The target is an SCP2 sterol-binding domain-containing protein from Chloroflexota.

Target sequence: MPIPDTAKEIIEAMPRAFQPEKAQGLRATYQLELSGEGGGTWVMEIADGRCQVREGRADAPDGTLTMAASDYVALAKGELDVMGAFMSGRIQFQGDLGLAAKLPSLFKR

Starting antibody Fv, with heavy (H:) and light (L:) chains each numbered sequentially: VH: QVQLVQSGAEVKKPGASVKVSCKAFGYNLTNSLIHWVRQAPGQGLEWVGWIFFFDGTTNYAQKFQGRVTMTRDTSISTAYMELSRLRSDDTAVYYCARFDLFRRGFDIWGQGTMVTVSS VL: DIQMTQSPSSVSASVGDRVTIACRASESISNALNWYQQRPGKAPQLLIYAASRLQSGVPSRFSGSGSGTDFTLTINSLQPEDFATYYCQQLYTSPATFGGGTKLEIK

Predicted structure:
């Protein structure tokens, strides 16, 4: 399936791309803070083998991912050097590192 | 307060291997990339590679691919760099440096380990 | 790999002088550039990160500027302790390459 060209479309498709078998026992709320054109604020909730997204803010997220919307699109397309992006501050994550490291495996390509 | 302490100087013959250790005191390395950087006498800094302390993932400069192995032991907060098939142009001071993934501007360097390769 | 070109390779200056050191990346690295000071026989120390942000404890006579491919370290009113070698490093992508260094010598 082709990956959408906008962050909003990618985020809204994530529940359909979710792989429950990779998320055994995971209960986490992720805050997504995307800047720039096409940016916005979303909450992704994972629990009981399900993934849900909504626009807005969580009161107490387990992890907060902050980056440009254009970089999020590049990340989803496999075009972003993730460790370089962390070193440069293009990706910022607040929360448990295990939650950040788990994210890529939770979703179909 | 926060330190990276490296193992002592080594003298090796060509063809041998060397393993340099880098132990953290006063800090948890979980969020860290440990960079290894070398400096030949009178020369500039050369990046060798990094190891991500959390999961042991590595990235090596192409020049060292096949000769360098980076590992870590999370139980003692120690990173290692092993360089094999040594040659005289591997003579250098080898530094480890900690880069925190979530806190830019918090680089900490070890004191360096001199590795001398001579016949 | 991203190549980092540093100039000049050495500079002679007097206490009180203003010194400017340049660093050029072979492709855009946004602001992902660090500057380090290395005194003889010592490990490098971080001076500036994110191209322009001073590390804690670094005197305000140091400043960094630039974005994209062209970066500058400036030392205003040079002090005796500033005679050292200076390196830039890109942190945009692996490998996290260094410039060749600039040795700052007393005139």
């Amino acid at each position: 399936m082709p990956i959408p060209d906008t962050a909003k479309e990618i985020i809204e498709a994530m529940p359909r791309a979710f792989q429950p078998e990779k998320a055994q026992g995971l209960r986490a709320t992720y805050q997504l803070e995307l800047s720039g054109e096409g940016g916005g604020t979303w909450v992704m909730e994972i629990a009981d083998g399900r993934c849900q997204v909504r626009e807005g803010r969580a009161d107490a997220p387990d992890g907060t991912l902050t980056m440009a919307a254009s970089d999020y699109v590049a990340l989803a397309k496999g075009e972003l050097d993730v460790m370089g992006a962390f070193m440069s501050g293009r990706i910022q994550f607040q929360g448990d590192l295990g939650l950040a490291a788990k994210l890529p495996s939770l979703f179909k390509r | 307060q926060v330190q990276l302490v490296q193992s002592g100087a080594e003298v090796k013959k060509p063809g041998a291997s060397v393993k340099v250790s880098c132990k953290a005191f006063g800090y948890n390395l979980t969020n860290s990339l440990i960079h290894w950087v070398r400096q030949a006498p009178g020369q500039g800094l050369e990046w060798v590679g990094w190891i991500f302390f959390f999961d042991g993932t590595t990235n090596y400069a192409q020049k060292f691919q096949g000769r360098v192995t980076m590992t870590r032991d999370t139980s003692i907060s120690t990173a290692y760099m092993e360089l094999s098939r040594l040659r005289s142009d591997d003579t250098a001071v080898y530094y480890c440096a900690r880069f925190d993934l979530f806190r830019r501007g918090f680089d900490i360097w070890g004191q360096g380990t001199m590795v001398t390769v001579s016949s | 790999d991203i190549q980092m070109t540093q100039s000049p390779s050495s500079v002679s200056a007097s206490v009180g002088d203003r010194v400017t050191i340049a660093c050029r990346a072979s492709e855009s690295i946004s602001n992902a550039l660090n500057w380090y000071q290395q005194r003889p026989g010592k490990a490098p120390q971080l001076l500036i990160y994110a191209a322009s942000r001073l590390q804690s404890g670094v005197p305000s006579r140091f400043s960094g500027s630039g974005s994209g491919t062209d970066f500058t370290l400036t030392i205003n009113s040079l002090q005796p302790e500033d005679f050292a070698t200076y390196y830039c490093q890109q942190l945009y992508t692996s490998p996290a390459t260094f410039g060749g260094g600039t040795k700052l010598e007393i005139k």

All structures and outcomes here are computed predictions, and none has been tested by experiment.

Would swapping the starting design for the H:R104N variant improve our hit against the target?

No, it is a large predicted setback. H:Arg104, in CDR-H3, hydrogen bonds to the backbone of target Ser88 and rests against Ser88 and Gly89. Asparagine may be too short to do the same, though the variant cannot be placed reliably on the target. The starting design remains the template, the best design so far, on which each variant is built.

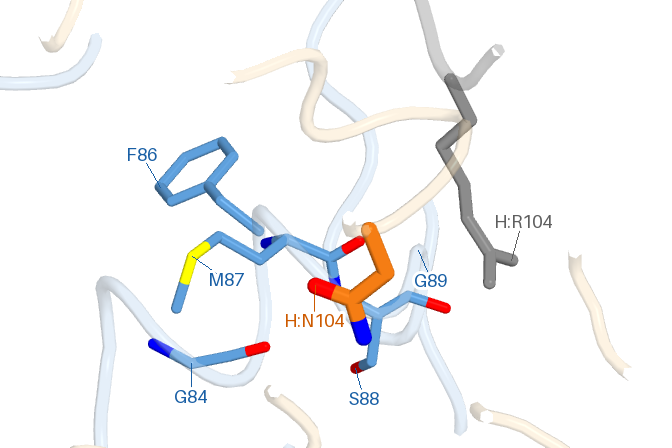
H:R104N is overlaid on the template's pose near target Met87, Ser88 and Gly89, with the old side chain gray, the new one orange and the target blue. Only one of the repeated predictions is pictured each time, with dashes for its possible hydrogen bonds; only those that persist from model to model count as bonds in the text.

How does H:F52Y rate as a modification to predicted binding?

Very harmful, most likely. H:Phe52, in CDR-H2, lies against target Met83 and Leu97. The variant has no dependable binding mode, but a reasonable inference is that tyrosine's hydroxyl is costly to bury between these nonpolar side chains.

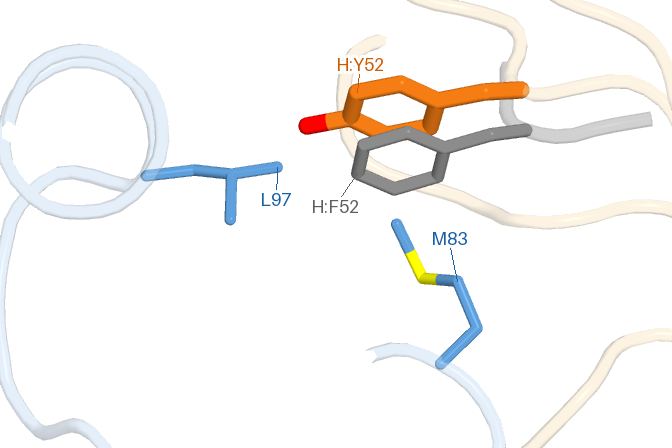
H:F52Y is overlaid on the template's pose beside target Met83 and Leu97.

Is H:F99Y an upgrade over the template for binding?

No, it is predicted to be a severe downgrade. H:Phe99, in CDR-H3, contacts target Met87, and with tyrosine there the modelled complex becomes uncertain. The added hydroxyl may find neither room nor a polar partner near the methionine.

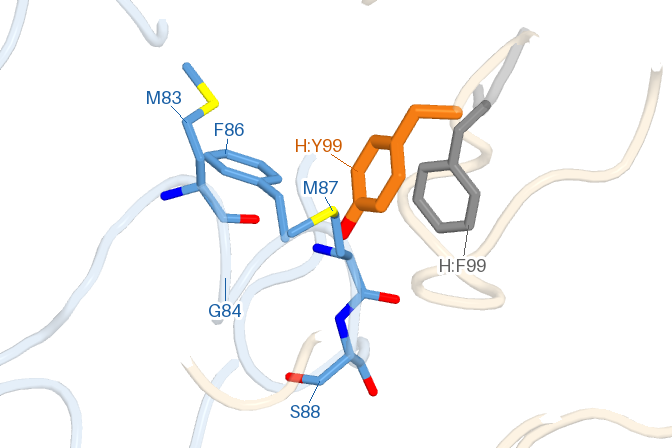
H:F99Y is overlaid on the template's pose near target Phe86, Met87 and Ser88.

Would a variant with both H:F52I and L:L91V improve on the template?

No, the prediction is a major setback. The substitutions remove the ring that meets target Met83 and Leu97 and shorten the CDR-L3 leucine that meets Met87. Both positions stay hydrophobic, which suggests that shape matters too. However, the new contacts cannot be read with confidence, and neither substitution can be blamed alone.

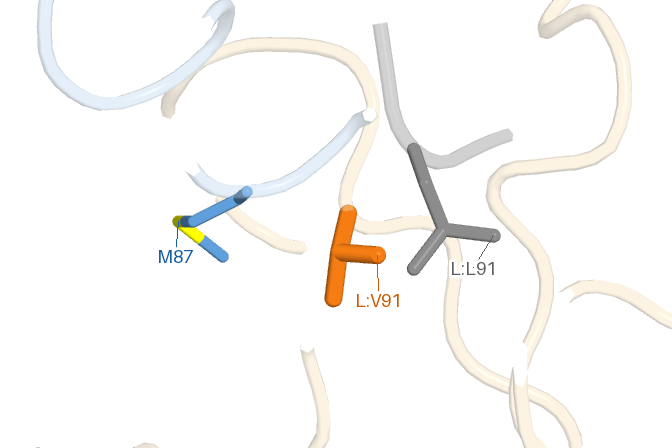
L:L91V is shown beside target Met87.

How does L:S30D rate as a change to predicted binding?

Beneficial, most likely. L:Ser30, in CDR-L1, has no consistent contact with the target, whereas the aspartate just grazes target Arg90. Opposite charges attract even without close packing, which could explain the gain. This variant becomes the template.

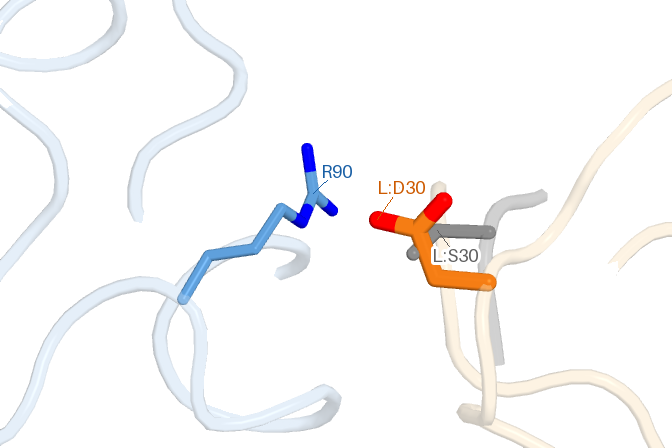
L:S30D is shown beside target Arg90.

Is L:A96S an upgrade over this template?

No, it is a predicted downgrade. Neither side chain at this CDR-L3 position keeps in touch with the target, so the effect seems indirect. H:Phe52 and H:Phe54 both lose contact with target Leu97, and H:Arg104 trades a hydrogen bond to the Met87 backbone for packing against that residue. The template keeps its alanine.

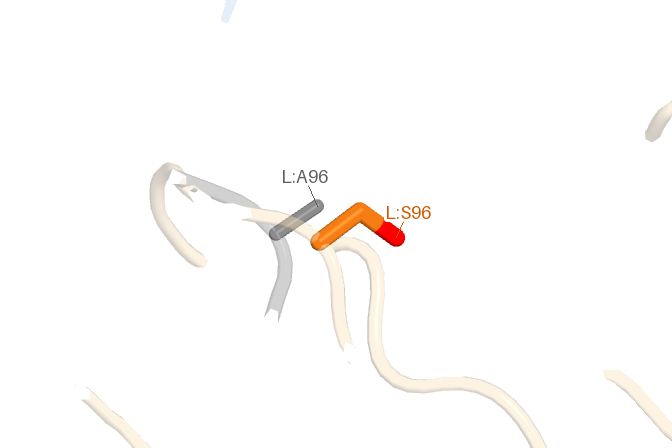
L:A96S is shown with no target residue close enough to draw.

Would swapping the template for the H:H35F variant improve our hit?

No, it is modelled as a lateral change. H:His35, in CDR-H1, sits against target Met87, and phenylalanine does likewise. One ring apparently stands in for the other in this setting, and the template is unchanged.

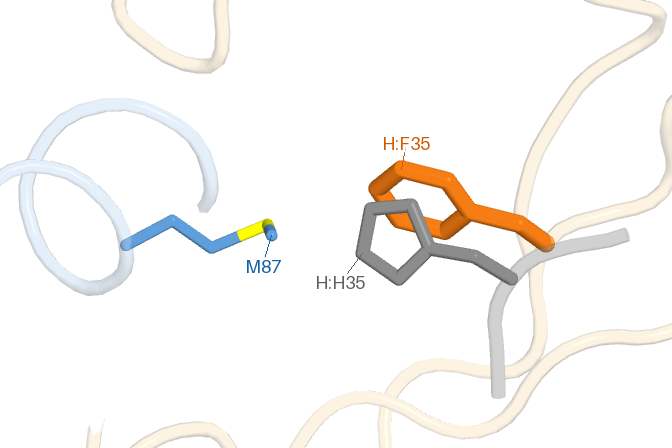
H:H35F is shown beside target Met87.

How does H:F102L rate for predicted binding?

Harmful, most likely. H:Phe102, in CDR-H3, spans a hydrophobic patch of target Phe86, Phe93 and Leu97, while leucine only brushes Phe93. The smaller side chain probably cannot cover so broad a surface. H:Arg104 also loses its hydrogen bond to the Met87 backbone, and new contacts from H:Asn31 to Leu97 and H:Phe54 to Gly98 do not make up the difference.

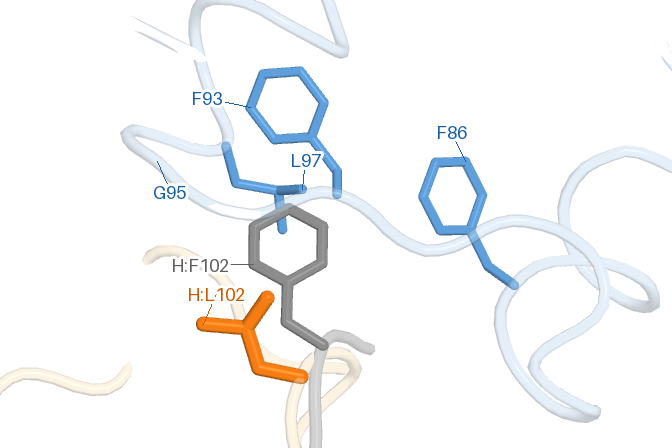
H:F102L is shown with target Phe86, Phe93, Gly95 and Leu97.

Is H:R104Y an upgrade over the template for binding?

No, it is a steep computed downgrade, with no trustworthy placement on the target. In the template, H:Arg104 hydrogen bonds to the backbones of target Met87 and Ser88. Since both small asparagine and bulky tyrosine fare badly, the site probably depends on arginine's combination of reach, charge and multiple hydrogen bond donors.

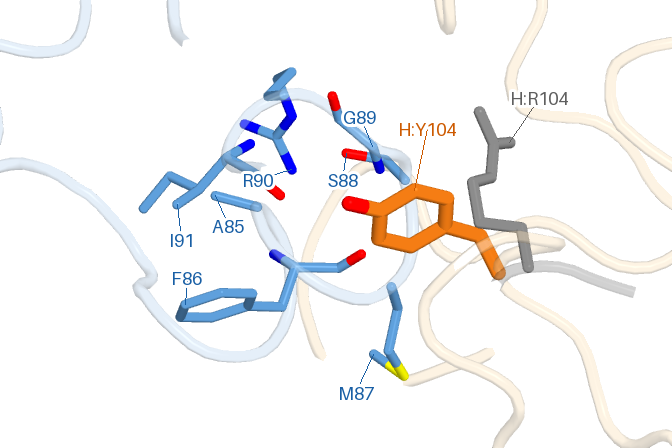
H:R104Y is overlaid on the template's pose near target Met87, Ser88, Gly89 and Arg90.

Would a variant carrying L:N31Q and L:Y92F improve our hit?

No, a large setback is predicted. L:Asn31 lightly touches target Ser88, and glutamine loses that contact. L:Tyr92 lies against target Arg90 and makes a backbone hydrogen bond to it, while phenylalanine contacts Ser88 and Arg90 without the bond. Because that bond comes from the main chain, its loss may reflect a shifted loop. Target Leu97 also exchanges H:Phe54 for H:Asn31 as a neighbor. The two substitutions' effects cannot be separated.

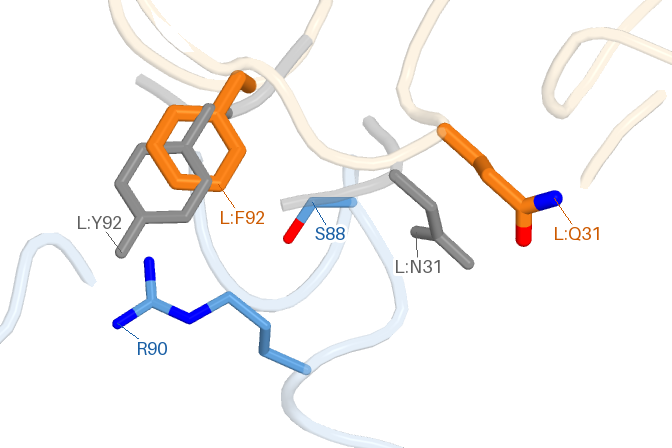
L:N31Q and L:Y92F are shown with target Ser88 and Arg90.

How do L:P95S and L:A96S together rate for predicted binding?

Beneficial, most likely, and both enter the template. Neither CDR-L3 position holds a target contact before or after. Elsewhere, H:Asn31 gains a hydrogen bond to target Asp96 and contact with Leu97, and H:Phe54 reaches Gly98. Against that, H:Phe52 and H:Phe54 leave Leu97, and H:Phe102 leaves Phe86. These mixed shifts do not clearly explain the gain. As L:A96S alone is unfavorable, replacing the rigid proline may help by itself or let the loop accommodate the neighboring serine.

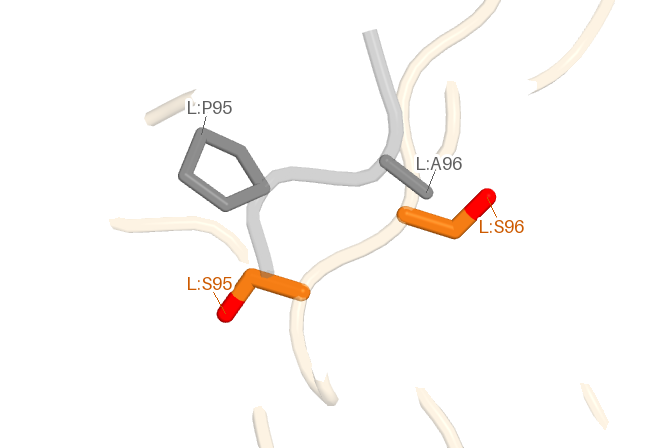
L:P95S and L:A96S are shown with no target residue close enough to draw.

Is H:H35F an upgrade when made on this template?

Yes, it is a predicted upgrade, and it is carried forward. Both rings again contact target Met87, but now H:Phe102 gains contacts with Phe93 and Leu97. The hydrogen bond from H:Asn31 to Asp96 disappears, as do contacts from H:Leu33 to Met83 and H:Leu101 to Leu97. The same substitution is neutral without the two CDR-L3 serines, so any advantage of a nonpolar ring beside Met87 seems to depend on the surrounding loops.

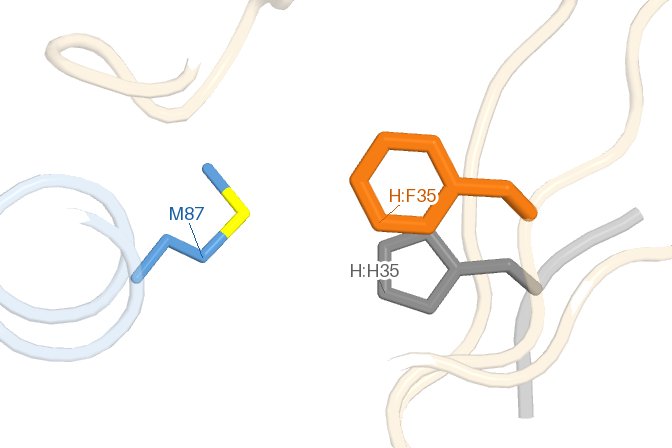
H:H35F is shown next to target Met87.

Would swapping the template for the L:A32N variant improve our hit?

No, it is a modelled setback. L:Ala32, in CDR-L1, sits against target Ser88. Asparagine keeps that contact, but L:Leu91 parts from Met87. The larger, polar side chain may crowd a close approach and nudge the light chain out of position.

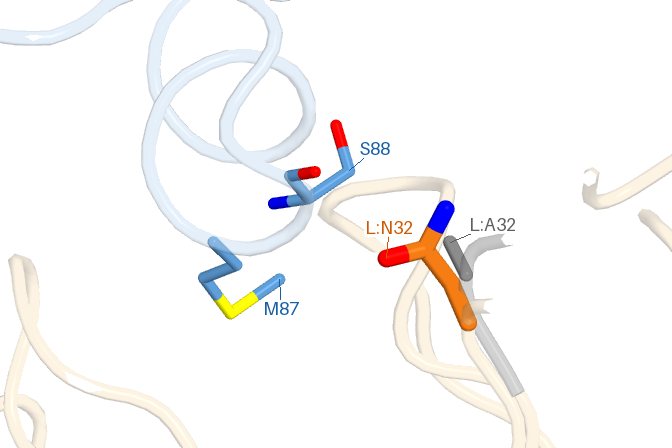
L:A32N is shown with target Met87 and Ser88.

How does the pair L:A32T and L:Y92D rate for predicted binding?

Very harmful, most likely. In the template these positions meet target Ser88 and Arg90, but the variant settles into no convincing complex. Branched threonine may crowd Ser88, and aspartate, despite a charge that complements Arg90, lacks tyrosine's broad packing surface. Either substitution or both could be responsible.

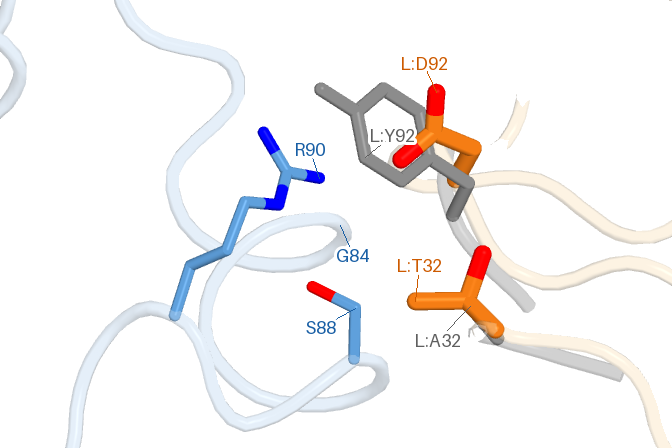
L:A32T and L:Y92D are overlaid on the template's pose near target Gly84, Ser88 and Arg90.

Is H:D100V an upgrade over the template for binding?

No, the prediction is a sideways move. Although this position lies in CDR-H3, neither aspartate nor valine engages the target steadily, which may be why removing the charge matters little. H:Leu33 regains contact with target Met83 without a clear benefit, and the template stays as it is.

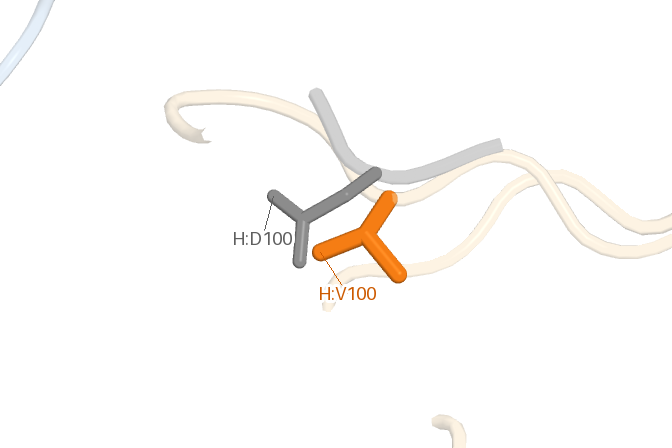
H:D100V is shown with no target residue close enough to draw.

Would a variant with H:F52W and H:L101R improve our hit?

No, it is computed to be a lateral change and is not kept. Tryptophan preserves the contacts of H:Phe52 with target Met83 and Leu97. H:Leu101 lies against Met83 and Phe86, whereas arginine lies along Phe86 and Leu97 and hydrogen bonds to the backbones of Phe93 and Gly95. H:Leu33 picks up Met83 and H:Phe99 picks up Phe86, but H:Phe102 loses Phe93 and Leu97. The gains and losses plausibly cancel.

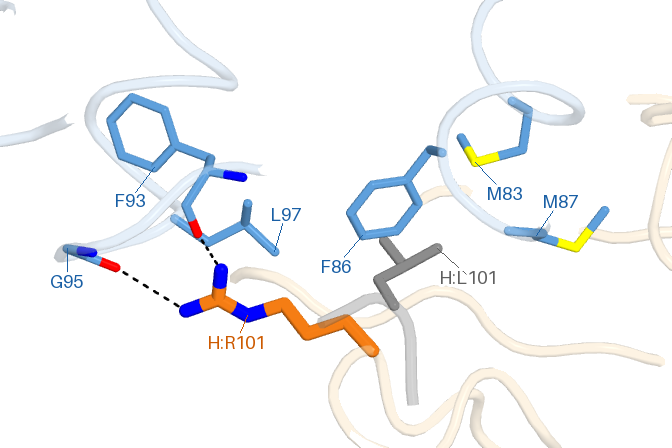
H:L101R is shown with target Met83, Phe86, Phe93, Gly95 and Leu97.

How does H:F54L rate as a modification to predicted binding?

Neutral, most likely, so the template stands. H:Phe54, in CDR-H2, covers target Leu97, Gly98 and Ala101. Leucine retains only Leu97, while H:Leu33 regains Met83. The ring's extra reach appears to add little.

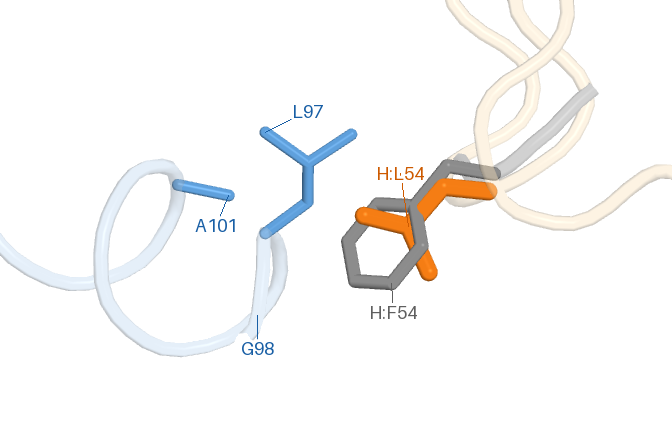
H:F54L is shown with target Leu97, Gly98 and Ala101.

Which design comes out best overall?

It is the template carrying H:H35F, L:S30D, L:P95S and L:A96S. It is predicted to be a far better binder than the starting design, and its interface is modelled with confidence.

Final sequence: VH: QVQLVQSGAEVKKPGASVKVSCKAFGYNLTNSLIFWVRQAPGQGLEWVGWIFFFDGTTNYAQKFQGRVTMTRDTSISTAYMELSRLRSDDTAVYYCARFDLFRRGFDIWGQGTMVTVSS VL: DIQMTQSPSSVSASVGDRVTIACRASESIDNALNWYQQRPGKAPQLLIYAASRLQSGVPSRFSGSGSGTDFTLTINSLQPEDFATYYCQQLYTSSSTFGGGTKLEIK

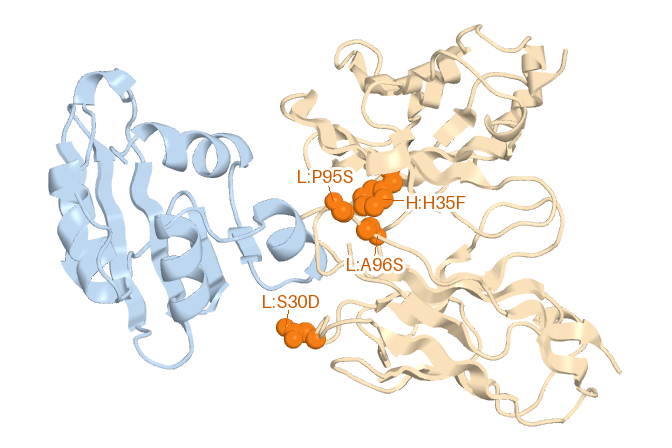
The whole final complex is shown with the target pale blue, the binder pale orange and the side chains that differ from the start as orange spheres.

What does this target want from a binder?

The predictions favor hydrophobic coverage of target Met83, Phe86, Met87, Phe93 and Leu97. H:Leu33, H:Phe35 and L:Leu91 gather around Met87, while H:Trp50, H:Phe52 and H:Leu101 meet Met83. A broad ring at H:102 suits the patch of Phe86, Phe93 and Leu97. There is some freedom, since leucine serves at H:54, valine serves at H:100, and tryptophan at H:52 is tolerated together with arginine at H:101.

For the polar contacts, they favor arginine at H:104 to bond with the target's Ser88 backbone, and a small alanine at L:32 beside Ser88. L:Tyr92 and an acidic residue at L:30 suit target Arg90, and L:Ser94 hydrogen bonds to Asp81. Serines at L:95 and L:96 are favored as a pair despite making no steady target contact, and phenylalanine at H:35 shows its benefit once they are present.

The predictions argue against tyrosine at H:52 or H:99, leucine at H:102, asparagine or tyrosine at H:104, asparagine at L:32, and serine at L:96 while L:Pro95 remains. They also disfavor the paired substitutions that replace L:Tyr92 or that shrink H:Phe52 and L:Leu91 together.